User: A cysteine sits in a loop, just ahead of a proline, at the site of interest on a TusA family sulfurtransferase from Caulobacteraceae. What makes a minibinder suit the surface around it?

Target: MAEITIDARGHRCPVPTLRLRRAMQEAEPGDILILHASDPMARIDVPHFLSDLPADLASVETAENGDLSFRIILTGRLR

Starting binder: KKKKKKKNDFDLDDFDAEDLLEFVGKYLKDVRPFYKKYKKSLGGQDDEEVRKAAIKIVDETIEYTDEILDAIDELKKKLN

Computed backbone of the complex, before any changes:
């Protein structure tokens, strides 16, 4: 089990979800992915993107500056 | 003369052509009606300042996704 951090702060849709997808393709089931984003639409995009994938959105944290951190648990391979 | 914007705006530097055609285009077309549906649901938000801010963010996001989709269409013309 690994914890993989993806930084997409300063980018807009679709960059946060594209970077997340790329990391998920390289990850193993059980890995934890931490996505950082500053685009407020990521709060909508990330759950939508994950909804038909083998992944669980475990938590969403919002910093005081509005930055989002998503904790995602990969439950299967993207294939 | 074309001038690239900074990477935190309308920026295609993070993508290659395969990513644009296979993921980004399909994703944006899929999510765009959801953005419109979400915008409509914001009419139920009682806090006027929150409602106006949320609508503005969604509108700007839709406009930006349309610009990306237009860029993808131009790329497809070059590949065909």
């Amino acid at each position: 089990m690994a914890e993989i951090t993806i930084d997409a702060r300063g980018h807009r849709c679709p960059v946060p979800t594209l970077r997340l997808r790329r990391a998920m393709q390289e990850a193993e089931p059980g890995d934890i992915l931490i996505l950082h984003a500053s685009d407020p639409m990521a709060r909508i995009d990330v759950p939508h993107f994950l909804s038909d994938l083998p992944a669980d959105l475990a938590s969403v944290e919002t910093a005081e500056n509005g930055d989002l951190s998503f904790r995602i648990i990969l439950t299967g391979r993207l294939r | 003369k074309k001038k690239k914007k900074k990477k935190n705006d309308f920026d295609l530097d993070d993508f290659d052509a395969e990513d644009l055609l296979e993921f980004v285009g399909k994703y944006l077309k899929d999510v765009r009606p959801f953005y419109k549906k979400y915008k409509k649901s914001l009419g139920g938000q009682d806090d006027e300042e929150v409602r106006k801010a949320a609508i503005k963010i969604v509108d700007e996001t839709i406009e930006y996704t349309d610009e990306i989709l237009d860029a993808i269409d131009e790329l497809k013309k070059k590949l065909n």

Reply: That is the target's Cys13, in a site that mixes nonpolar side chains with charged ones. The 80-residue binder meets the site with two helices and a loop. All structures and outcomes here come from computational prediction, so real binding may differ. Each mutant is compared with the baseline, the best design so far.

User: What does Val31Gln + Tyr64Glu do to the binder?

Reply: The predicted effect is negative. In the baseline, Val31 rests against the target's His48 and Tyr64 against its Arg12. The mutant has no reliable pose, so its contacts cannot be read and neither substitution can be blamed alone.

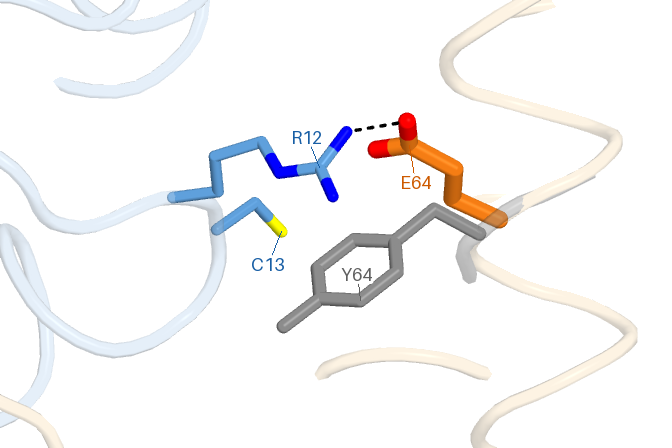
Tyr64Glu is shown with the old side chain gray, the new one orange, and target Arg12 and Cys13 blue. Each close-up shows one of several predicted models, with close polar atoms joined by dashes; the text goes by what most predictions agree on, which may be fewer bonds.

User: And Val31Ser alone?

Reply: It comes out neutral. The smaller serine only grazes target His48, and the binder's Asp14 and Asp30 lose hydrogen bonds, apparently at little cost.

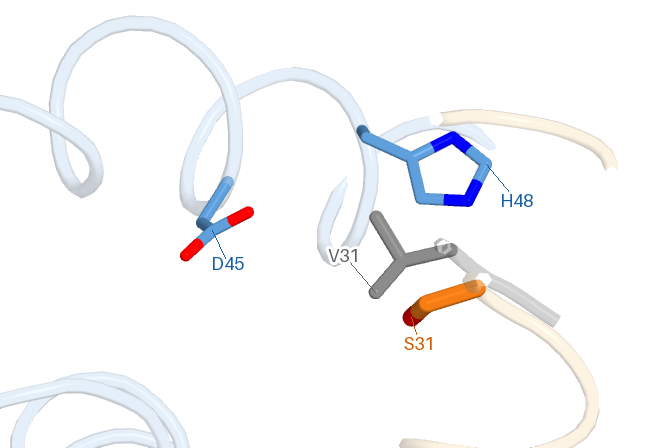
Val31Ser appears beside target Asp45 and His48.

User: What about Tyr64Phe?

Reply: The prediction is essentially unchanged. The ring still lies against target Arg12, and binder Ile68 now reaches target Pro14. The hydroxyl seems dispensable.

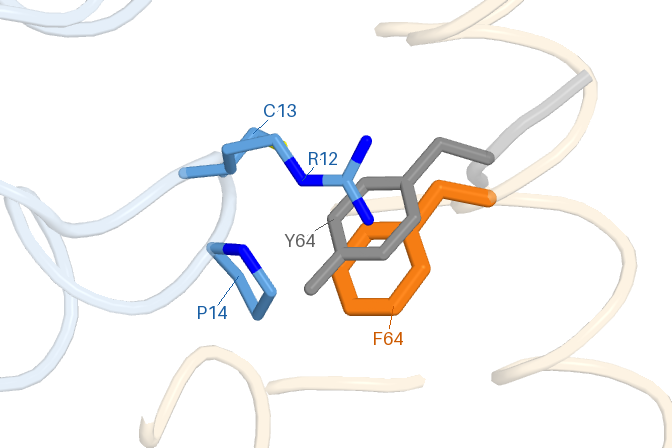
Tyr64Phe is drawn with target Arg12, Cys13 and Pro14.

User: How does Lys7Gly fare?

Reply: Its predicted effect is neutral. Neither residue makes lasting contact with the target from this loop position.

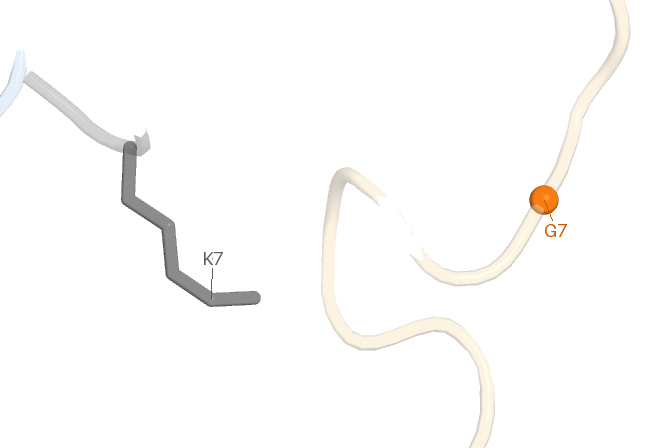
Lys7Gly is shown with the old binder overlaid on the new pose.

User: And Asp14Glu?

Reply: Neutral again. In the binder's loop, Asp14 makes a salt bridge to target Arg19 and a backbone hydrogen bond to target Arg22. Glutamate keeps neither, which suggests they contribute little.

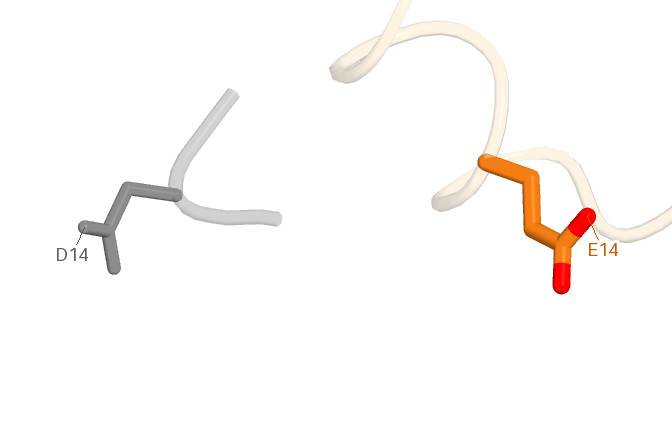
Asp14Glu appears in an overlay, with no target residue near enough to draw.

User: What happens with Tyr27Phe?

Reply: The predicted effect is positive, and this mutant becomes the baseline. On the binder's first helix, tyrosine contacts the target's Pro14, Thr17 and Phe49 and hydrogen-bonds to its Asp45. Phenylalanine gives up that bonding and settles against target Thr17, Asp45, His48 and Phe49, while binder Asp30 loses its bond to that histidine. The pocket probably rewards a snug nonpolar ring more than a bonded hydroxyl.

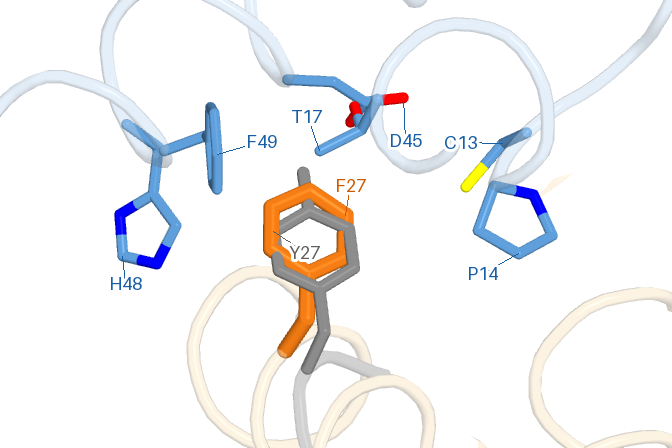
Tyr27Phe is shown among target Pro14, Thr17, Asp45, His48 and Phe49.

User: And Phe27Lys at the same position?

Reply: The effect is predicted to be strongly negative. The ring that fills the pocket is gone, and no dependable pose emerges. A flexible, charged chain likely replaces that packing poorly, even with target Asp45 nearby.

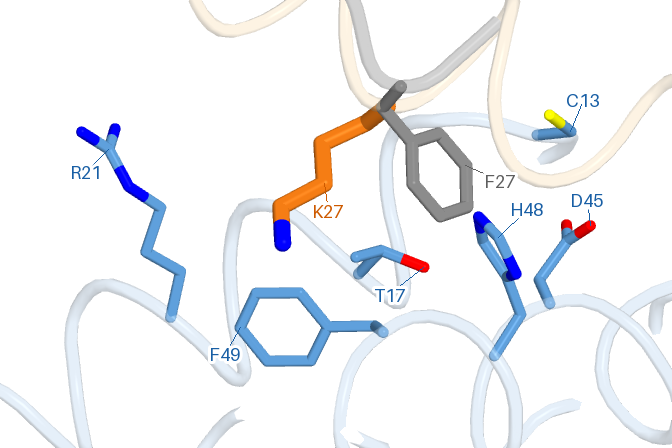
Phe27Lys is laid onto the earlier pose, near target Thr17, Asp45, His48 and Phe49.

User: What does Tyr64Asn do?

Reply: It has a positive predicted effect and is carried forward. In the current baseline, this second-helix tyrosine leans on target Arg12 and hydrogen-bonds to the backbone of target Cys13. Asparagine keeps only the hydrogen bond, and binder Val24 loses touch with target Leu18. A compact neutral amide may make that bond more comfortably, though the contacts do not settle why.

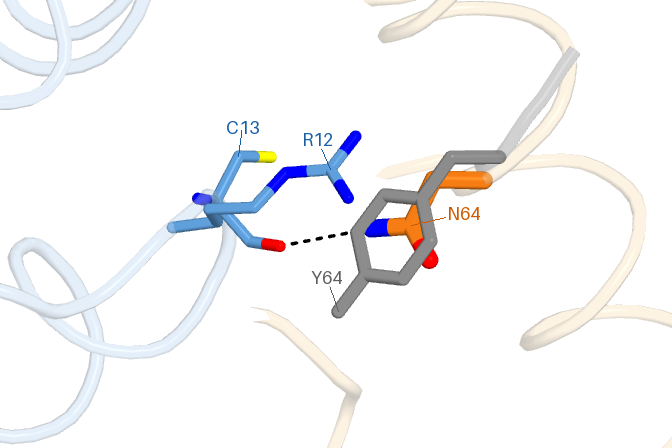
Tyr64Asn appears next to target Arg12 and Cys13.

User: How about Tyr35His + Ile57His?

Reply: Together their predicted effect is positive, so both join the baseline. On the first helix, His35 retains tyrosine's packing against target Met41 and Ile44 and still hydrogen-bonds to target Asp45, though it no longer packs there. On the second, His57 preserves isoleucine's contacts with target Pro40 and Met41 and adds a hydrogen bond to target Asp39.

Elsewhere, binder Leu28 replaces Val24 against target Pro14, while binder Tyr38 and Thr61 reach target Met41 and Cys13, respectively. Histidine plausibly suits a nonpolar patch edged with acids, but neither substitution can take the credit alone.

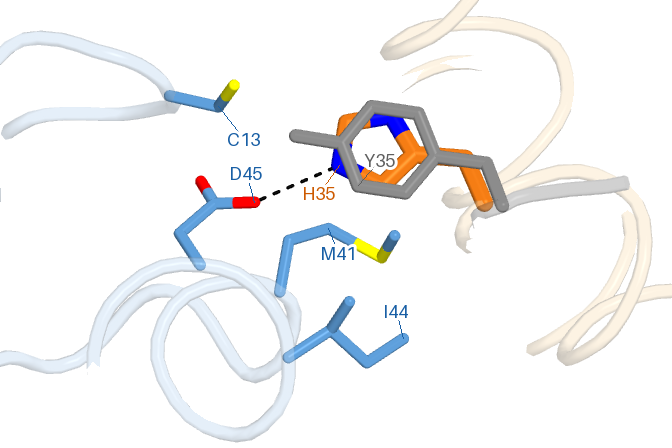
Tyr35His is drawn with target Cys13, Met41, Ile44 and Asp45.

User: What comes of Leu28Met?

Reply: A negative predicted effect, so leucine stays. Both side chains touch target Pro14 from the first helix, leaving the result unexplained by contacts. Methionine's greater flexibility is one possible cost.

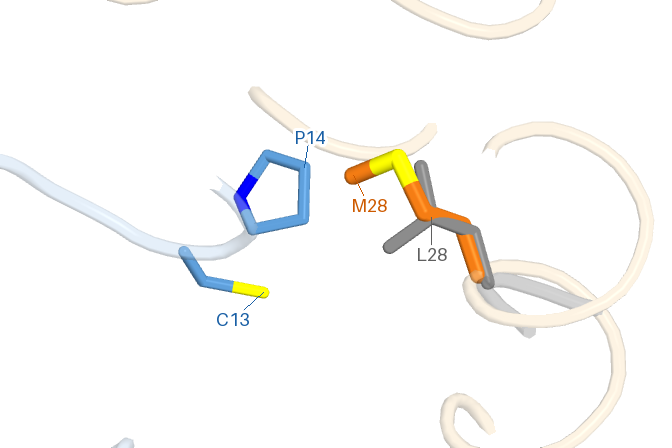
Leu28Met is shown by target Cys13 and Pro14.

User: And Asn8Met?

Reply: No appreciable effect is predicted. This loop position has no stable target contact before or after.

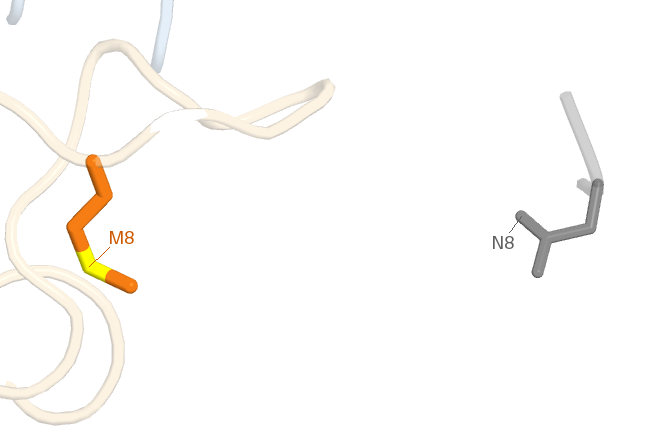
Asn8Met appears with the old binder superimposed on the new pose.

User: What about Asp9Asn?

Reply: The outcome is neutral. Neither loop residue engages the target consistently here. Binder Phe15 comes away from target Leu18, and binder Asp19 loses a salt bridge to target Arg21, without evident penalty.

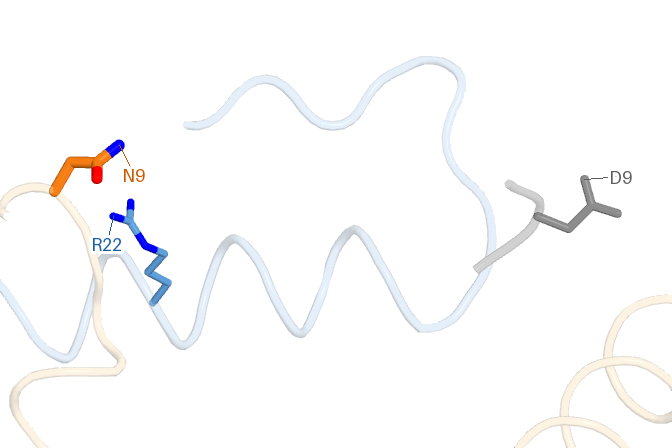
Asp9Asn is shown in an overlay near target Arg22.

User: How does Lys4His compare?

Reply: It is level with the baseline. Lys4, in the loop, lies near the similarly charged target Arg19, whereas histidine makes no persistent contact. Any repulsion relieved is probably small.

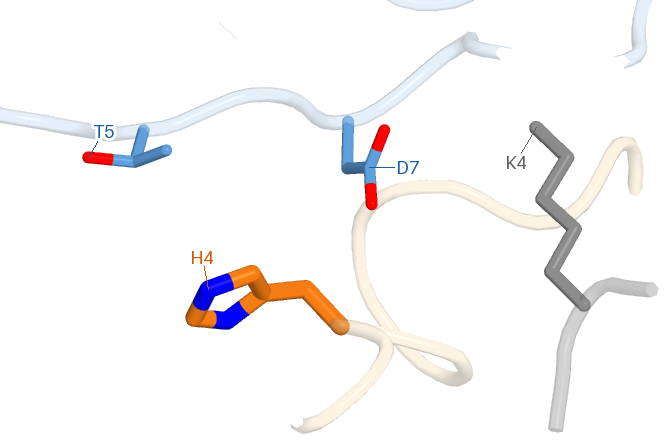
Lys4His appears in an overlay with target Thr5 and Asp7.

User: What does Phe27Trp + Asn64Asp do?

Reply: The predicted effect is large and negative. Trp27 keeps most of phenylalanine's neighbors and hydrogen-bonds to target His48, while Asp64 trades the bond to target Cys13 for a salt bridge with target Arg12. Binder Phe23 shifts from the target's Leu18 to its Leu53, and binder Asp19 gains a hydrogen bond to target Gln25. The bigger ring may displace the helix, but either substitution could be responsible. New polar contacts do not guarantee a better design.

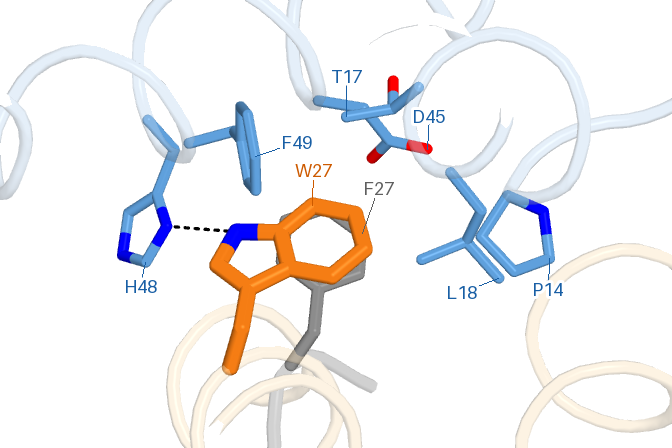
Phe27Trp is drawn among target Pro14, Thr17, Leu18, Asp45, His48 and Phe49.

User: And Val31Ile?

Reply: Here the predicted effect is positive, giving a new baseline. Valine touches only target His48, while isoleucine also reaches target Ile44. Its extra carbon probably fills space that valine and serine both leave open.

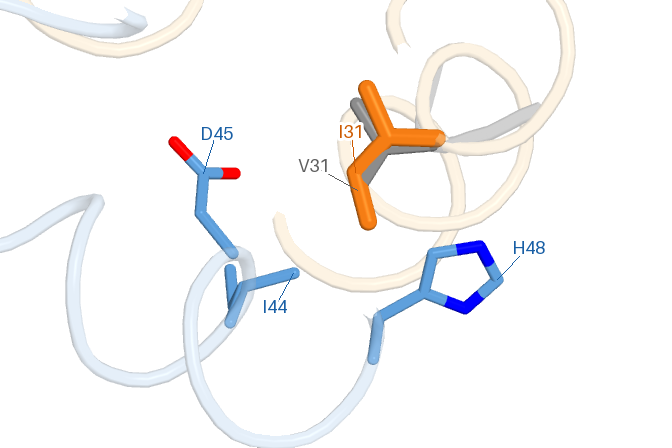
Val31Ile is shown beside target Ile44, Asp45 and His48.

User: What happens with Phe34Val?

Reply: The prediction is negative, and phenylalanine stays. Its ring extends from the first helix to target His48, whereas valine merely brushes that residue and target Ile44. Binder Ile31 also loses its contact with the latter, so the ring may support neighboring packing too.

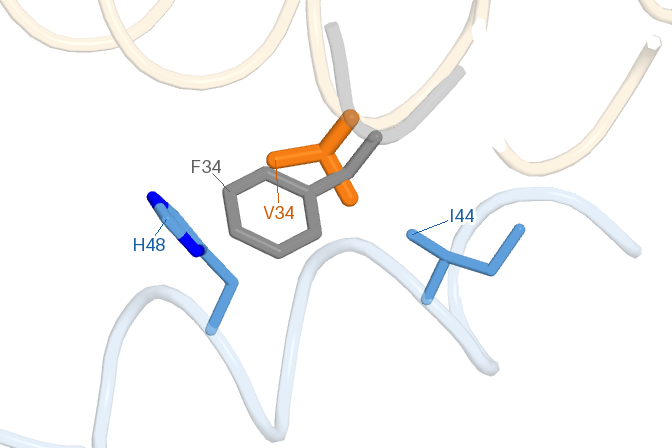
Phe34Val appears with target Ile44 and His48.

User: What about Glu22Asp?

Reply: The predicted effect is neutral. Although it sits on the first helix, neither acid holds a contact with the target.

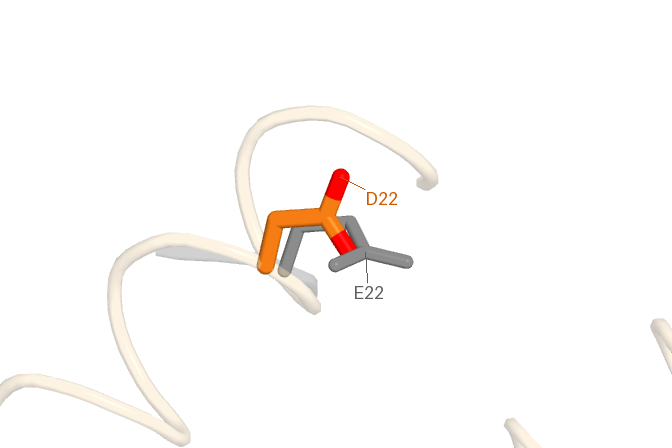
Glu22Asp is shown with no target residue close enough to draw.

User: Which design comes out best overall?

Reply: The one carrying Tyr27Phe + Val31Ile + Tyr35His + Ile57His + Tyr64Asn. Its predicted advantage over the start is large, and its interface is modelled with confidence.

Final binder: KKKKKKKNDFDLDDFDAEDLLEFVGKFLKDIRPFHKKYKKSLGGQDDEEVRKAAIKHVDETIENTDEILDAIDELKKKLN

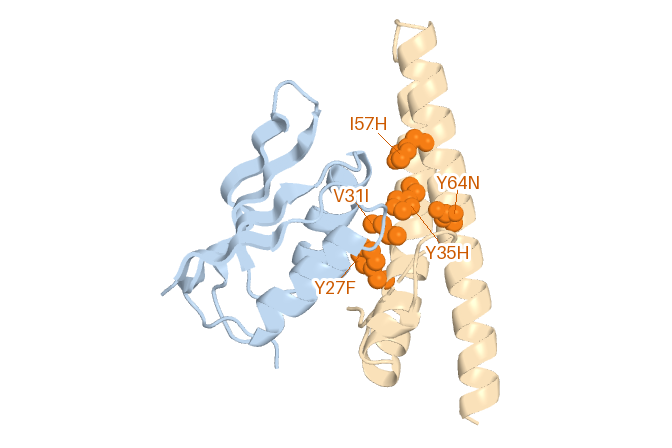
The final complex shows the target in pale blue and the binder in pale orange, with substituted side chains as orange spheres.

User: So what does this target want from a binder?

Reply: The predictions favor a nonpolar face on the first helix. Binder Phe27 fills the pocket formed by target Pro14, Thr17, Asp45, His48 and Phe49. Around it, binder Phe23 and Val24 cover target Leu18, binder Leu28 meets target Pro14, and binder Ile31 and Phe34 together cover target Ile44 and His48.

They also favor histidines at binder positions 35 and 57, judged as a pair, which pack around target Met41 and hydrogen-bond to the nearby aspartates. At binder position 64, small, neutral asparagine is preferred, although its bond to target Cys13 is not among the final model's steady contacts.

The substitutions to avoid are lysine at binder position 27, methionine at 28 and valine at 34, along with the pairs Val31Gln + Tyr64Glu and Phe27Trp + Asn64Asp, both of which put an acid at 64. Changes in the binder's opening loop make little predicted difference, so the gains appear to lie in how closely the helices' side chains fit the target.